Fitting a Helical Minibinder to a Bacterial L7Ae-Family Protein

How does a binder cover an oily surface that is fringed with charge? It has to bury hydrocarbon without crowding it, while leaving charged groups with either water or a partner. That is the problem at this largely helical site on a bacterial ribosomal protein L7Ae/L30e/S12e/Gadd45 domain-containing protein.

Target sequence: MEEFLIEDIDVGIKPLLGFALKSRNLVLGFNKLFFQREKDVGIIMVSTSLQLGSLKKIKKKFTNTDSVLYLYNGELGSLVNRPEIMVLGVKKSNFISGIKKYIKINGEV

Starting binder, 79 residues: SSNLSPPARARLAELDRQRQEVVVEGAVVYDIYHDRLEALFAAGDEEGIERAVRGMERDVAALERQLDKIDAKEAEVRQ

In silico complex, binder last:
Amino acid sequence: MEEFLIEDIDVGIKPLLGFALKSRNLVLGFNKLFFQREKDVGIIMVSTSLQLGSLKKIKKKFTNTDSVLYLYNGELGSLVNRPEIMVLGVKKSNFISGIKKYIKINGEV
Amino acid sequence: SSNLSPPARARLAELDRQRQEVVVEGAVVYDIYHDRLEALFAAGDEEGIERAVRGMERDVAALERQLDKIDAKEAEVRQ
């Protein structure tokens, strides 16, 4: 599983994640993500404020997958208007490439 | 639920397929608007940015109405 620190997020990520949620392609929260089949998840986003034990469990579950892990040093829940959310997943779908375009990681122009 | 008849399960599977078609359209819409917004930000075109955001919101709302119709049909099947 590839892991990246988010440097910046472009405008439009909120309506994109909202559409993903409404189309049943977004998973909110640690418990719901942890019970997904590993192969069904394409993106995992985690707040850097998440307890280390929870982060270690996520990494262990998805370690042998083609999922991408994004670490976000901001208010992850604000992206989906649910302030307590510290973990979300995006199911494998046509959204994966689109969501990645709105996320800038270290070393990208 | 697990109690659904085979015809009802087939209808739910078709509704899921229709939902994925809307997802494909949405991904294309977002891809187009991302490219436009990047160019408009680079140009400092504030009016263009506002128009693009409103256009994106309008196009997404139309797709969300399609999802609402699919969800209503699913609710009817599950009655």
């Amino acid at each position: 599983m590839e892991e990246f620190l988010i440097e910046d997020i472009d405008v439009g990520i909120k309506p994109l994640l909202g559409f993903a949620l409404k189309s049943r392609n977004l998973v909110l929260g640690f418990n719901k993500l942890f019970f997904q089949r590993e192969k069904d998840v394409g993106i995992i986003m985690v707040s850097t404020s998440l307890q280390l034990g929870s982060l270690k469990k996520i990494k262990k579950k998805f370690t042998n997958t083609d999922s991408v892990l994004y670490l976000y040093n901001g208010e992850l829940g604000s992206l989906v208007n649910r302030p307590e959310i510290m973990v979300l997943g995006v199911k494998k779908s046509n959204f994966i490439s689109g969501i990645k375009k709105y996320i800038k990681i270290n070393g990208e122009v | 639920s697990s109690n659904l008849s085979p015809p009802a399960r087939a209808r739910l599977a078709e509704l899921d397929r229709q939902r994925q078609e809307v997802v494909v359209e949405g991904a294309v819409v977002y891809d187009i608007y991302h490219d436009r917004l990047e160019a408009l930000f680079a140009a400092g075109d504030e009016e263009g940015i506002e128009r693009a955001v409103r256009g994106m919101e309008r196009d997404v709302a139309a797709l969300e109405r399609q999802l609402d119709k699919i969800d209503a049909k699913e609710a009817e099947v599950r009655q």

Two binder helices face the target's L16, F19, F95 and Y102, with its K22, R24 and K101 nearby. All structures here are computed, and every effect on binding is a judgment from a modelled interface rather than a measurement. Each variant carries one binder mutation and is compared with the template, the best design so far.

1. What happens with Y30R? In binder helix 1, Y30 lies against target P15, L16 and F19 and hydrogen-bonds to the backbone of the first two. Result: The variant is predicted to bind far more tightly and becomes the template. R30 rests on target L16, F95 and G98, bonds to the F95 backbone, and keeps a backbone hydrogen bond to Y102. Binder M56 and V60 now reach target L16 and P15, suggesting that the ring had been holding helix 2 away.

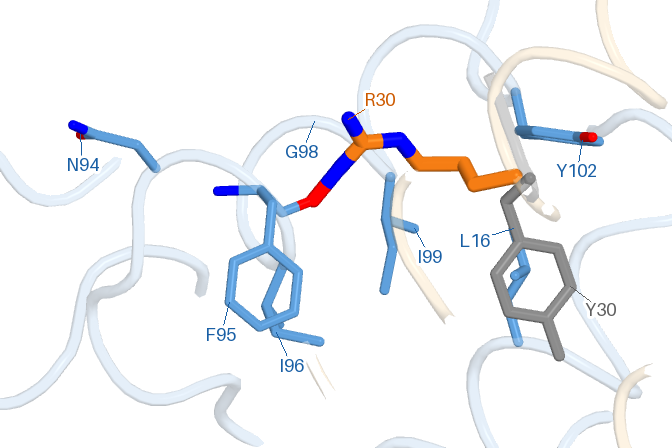
Y30R near target L16, F95, G98 and Y102, with the old side chain gray, the new one orange and target residues blue. Dashes in these pictures mark polar contacts in a single prediction; only those that persist from model to model count as bonds in the text.

2. How does A27K fare? The small A27, in helix 1, touches target F95 in this template. Result: The mutation is predicted to destabilize the complex severely. Lysine touches target N94 as well as F95, but binder V60 and E64 lose their contacts with target P15 and F19. A long side chain here may lever the other helix out of position.

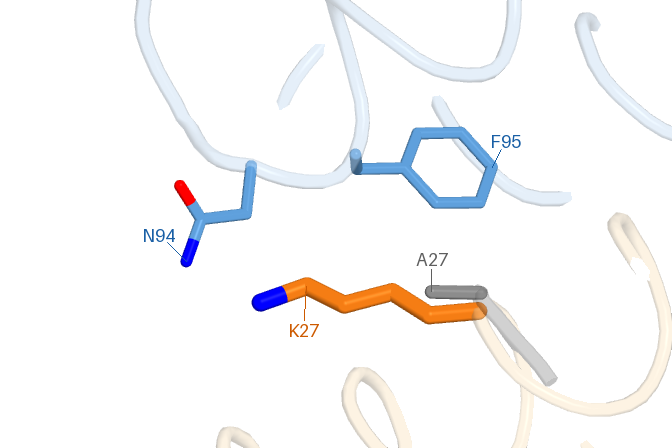
A27K beside target N94 and F95.

3. What about H34M? Helix 1 sets H34 against target K101 and Y102, with a hydrogen bond to the K101 backbone and another from its own backbone to Y102. Result: The variant is predicted to bind far more weakly. No reliable binding arrangement emerges, so there are no new contacts to interpret. Methionine may lack the ring shape and polar groups this spot needs.

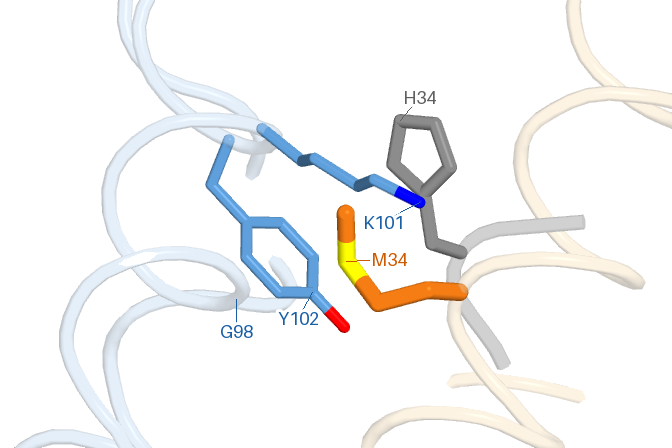
H34M with target G98, K101 and Y102.

4. What does L67V do? From helix 2, L67 nestles among target F19, K22 and S23. Result: This small change is predicted to destabilize the complex greatly, and the binder's placement becomes uncertain. Valine is shorter and less comfortable in a helix, so it plausibly cannot fill the space leucine occupies.

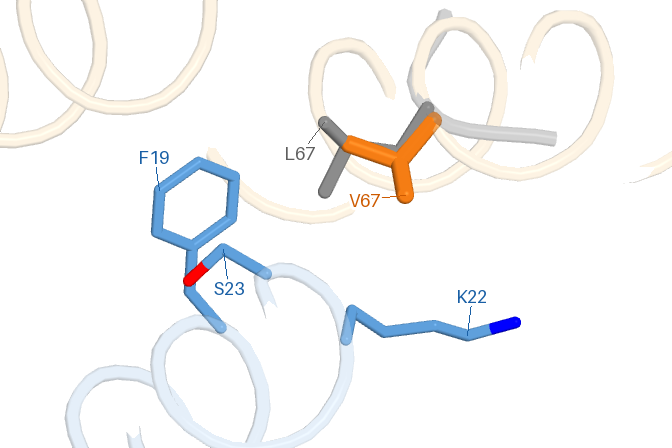
L67V with target F19, K22 and S23.

5. How does H34D compare? The template still has histidine lying against target K101 and Y102. Result: Aspartate is predicted to make the binder bind much more weakly, with no dependable docked structure. An acid might seem a natural partner for the lysine, but charge apparently cannot replace the packing and hydrogen bonding of histidine.

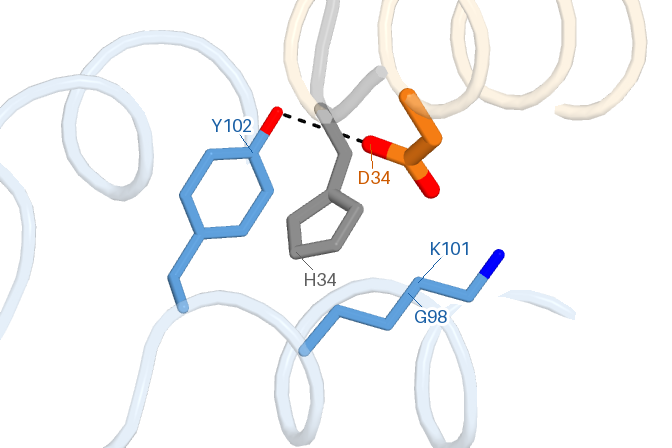
H34D near target G98, K101 and Y102.

6. And H34F? This exchanges the polar ring that meets target K101 and Y102 for a larger, nonpolar one. Result: The mutation is predicted to destabilize the complex heavily, and the model cannot settle on a binding mode. Aromatic character alone seems insufficient; the size of histidine or its ring nitrogens probably matter.

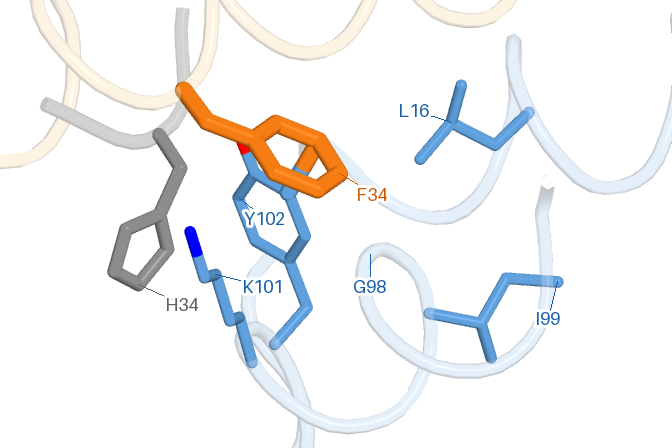
H34F among target L16, G98, K101 and Y102.

7. What follows from F41R? Farther along helix 1, F41 only grazes target D10 and V11. Result: The mutation is predicted to stabilize the complex and joins the template. R41 forms a salt bridge with target D10, likely a better use of this edge position than a poorly buried ring. The gain comes even though binder D31 and H34 lose their polar links to target K101, and V60 leaves target P15.

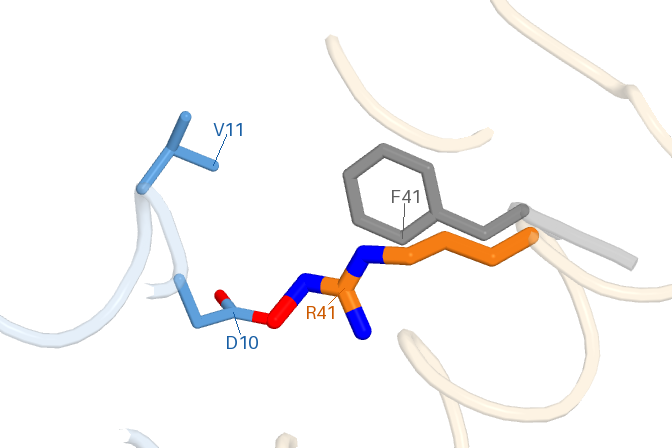
F41R next to target D10 and V11.

8. Where does H34R lead? In this template, H34 packs against target K101 and Y102 and retains its backbone bond to Y102. Result: The variant is predicted to bind more weakly. Arginine makes the same contacts, so they do not explain the decline. A positive charge beside the target's lysine is one possible cost.

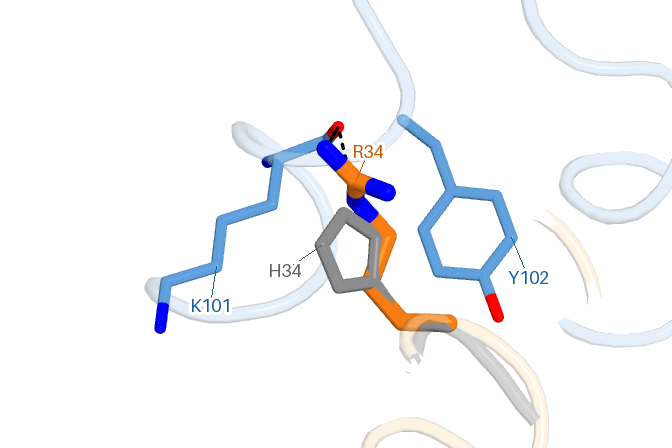
H34R alongside target K101 and Y102.

9. What is the effect of R30L? Binder R30 currently lies on target L16, F95 and G98 and hydrogen-bonds to the backbone of N94 and F95. Result: Leucine is predicted to destabilize the complex. It still touches target L16 and F95, but the side-chain hydrogen bonds vanish and binder M56 loses target L16. Binder V23 and H34 gain contacts without making up the difference. Perhaps branched bulk crowds a space that a flexible arginine can thread through.

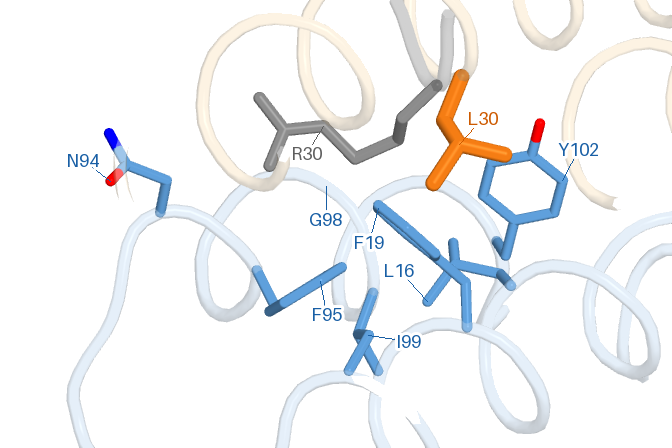
R30L among target L16, N94, F95, G98 and Y102.

10. What about E64F? In helix 2, E64 leans on target K22 and has a hydrogen bond to the backbone of target F19. Result: The variant is predicted to bind far more weakly. The ring touches target G18, F19 and K22, and binder D71 gains a salt bridge to K22, but the hydrogen bond is gone. Extra contact seems a poor exchange for a polar, acidic group beside the lysine.

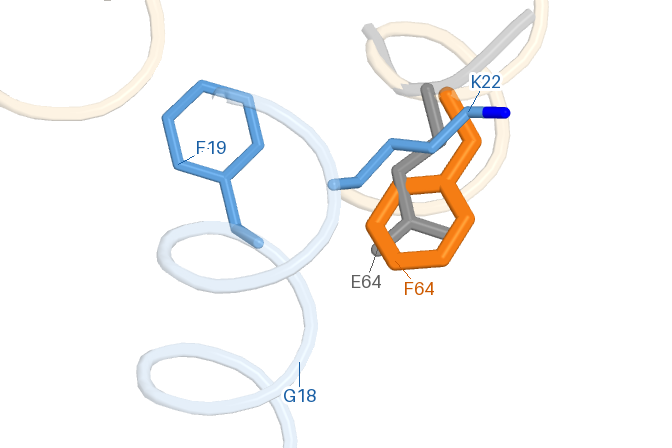
E64F with target G18, F19 and K22.

11. How does R30G fare? The mutation removes the side chain that packs against target L16, F95 and G98 and bonds to the N94 and F95 backbone. Result: The variant is predicted to bind more tightly and is the new template. G30 keeps only the backbone bond to target Y102. Binder V23, A27 and D31 regain target F95, N94 and K101, respectively, although binder M56 loses target Y102. Taken with tyrosine, arginine and leucine, glycine suggests that room for helix 1 to settle is worth more than any side-chain contact here.

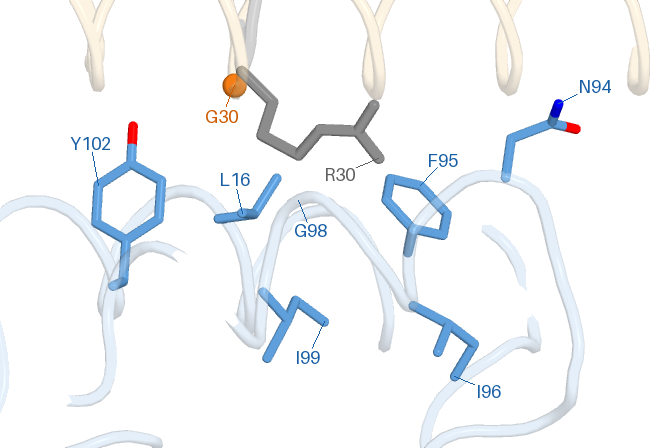
R30G near target L16, N94, F95, G98 and Y102.

12. What does M56R do? From helix 2, M56 covers target G12, P15 and L16. Result: Arginine is predicted to destabilize the complex sharply. It keeps target G12 and hydrogen-bonds to Y102, but abandons P15 and L16. Binder H34 loses its bond to target Y102 and E57 leaves target P15, while D35 gains a salt bridge to target K101. A charged group probably suits this oily patch poorly.

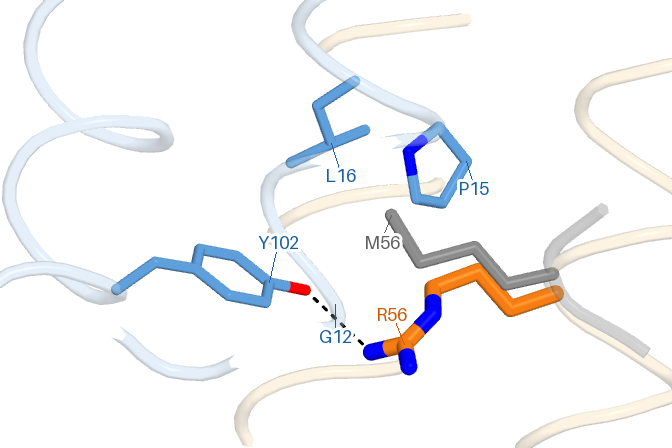
M56R with target G12, P15, L16 and Y102.

13. What happens with D68Y? In helix 2, D68 forms a salt bridge with target K22. Result: The variant is predicted to bind about as tightly as the template, which stays as it is. Tyrosine finds no lasting contact with the target. The bridge seems to contribute little, as is common for ion pairs exposed to water.

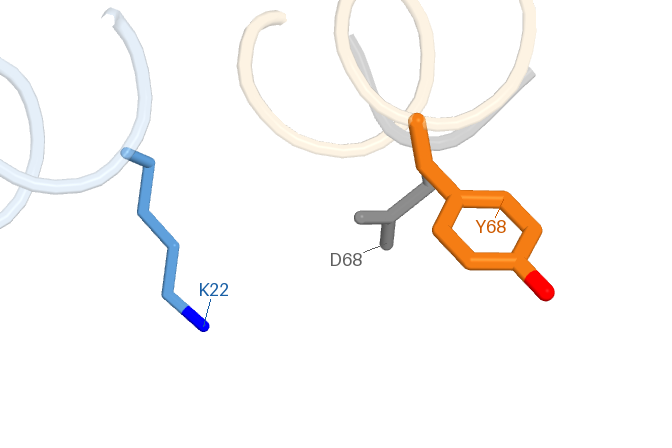
D68Y near target K22.

14. How about M56I? The template's methionine rests on target G12, P15 and L16. Result: Predicted stability is essentially unchanged, and methionine stays. Isoleucine covers the same patch. Binder A27 takes over target F95 from V23, and binder L37 reaches target Y102. Set beside the arginine variant, this suggests that nonpolar character matters more here than exact shape.

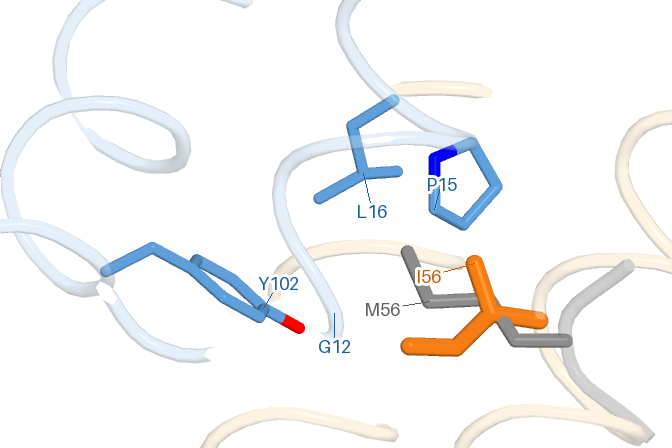
M56I with target G12, P15, L16 and Y102.

15. What comes of V23E? In helix 1, V23 touches target F95. Result: The variant is predicted to bind neither more tightly nor more weakly, and is not carried forward. Glutamate keeps target F95, adds S23 and hydrogen-bonds to N25. The cost of partly shielding its charge from water may cancel those gains.

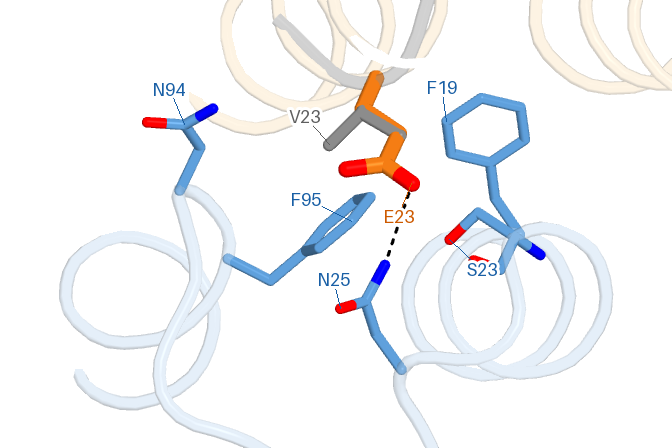
V23E near target S23, N25 and F95.

16. What does R19P do? In helix 1, R19 places its positive charge close to that of target R24. Result: The variant is predicted to bind more weakly. Proline removes the like-charge pairing but makes no steady target contact, and binder E74 loses its salt bridge to target R24. Lacking a backbone NH, proline probably distorts the helix.

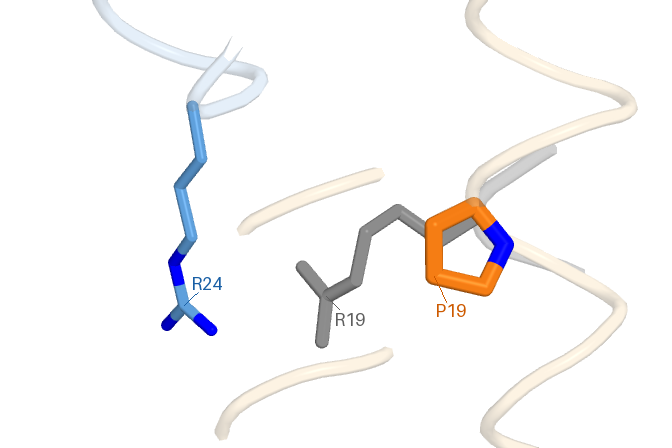
R19P near target R24.

17. And R19E? This reverses the charge of the binder arginine that sits near target R24. Result: The complex is predicted to be about as stable as before, so the template is retained. E19 forms a salt bridge to target R24, but binder E74 loses its own, and binder E38 comes near the like-charged target D10. One bridge appears simply to replace another. Since proline also costs the E74 bridge, its poorer showing more likely reflects the backbone or the lack of a replacement.

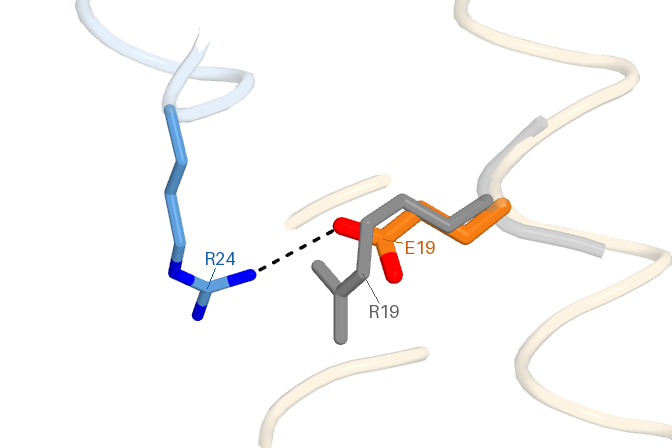
R19E beside target R24.

The best design is variant 11, which differs from the start by Y30G and F41R. It has a confidently modelled interface and is predicted to bind far more tightly than the starting binder.

Final sequence: SSNLSPPARARLAELDRQRQEVVVEGAVVGDIYHDRLEALRAAGDEEGIERAVRGMERDVAALERQLDKIDAKEAEVRQ

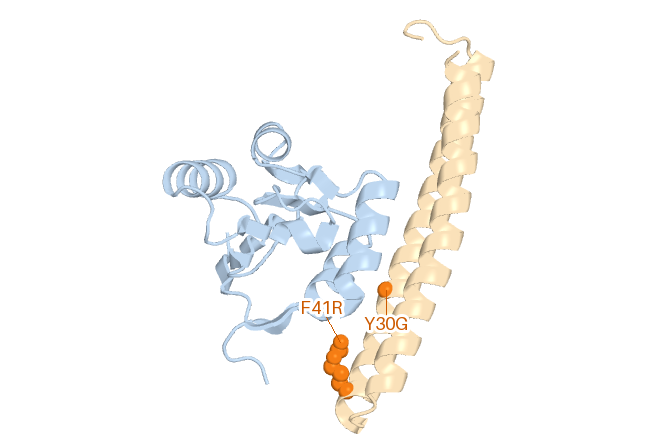
The final complex, with the target pale blue, the binder pale orange and the side chains that differ from the start as orange spheres.

So what does this target want? The predictions favor a helix 1 that can sit close, with glycine at binder position 30, a small residue at 27, and histidine at 34 against target K101 and Y102. On helix 2 they favor methionine or isoleucine at 56 over target P15 and L16, with leucine at 67 and glutamate at 64 beside target F19 and K22. Binder V22, V60 and L63 also cover F19, though their individual contributions are untested.

At the rim, the predictions favor arginine at binder position 41, opposite target D10, while positions 19, 23 and 68 tolerate some change. They disfavor tyrosine or leucine at 30, lysine at 27, every tested replacement at 34, arginine at 56, phenylalanine at 64, valine at 67 and proline at 19. Throughout, close fit appears to count for more than added contacts.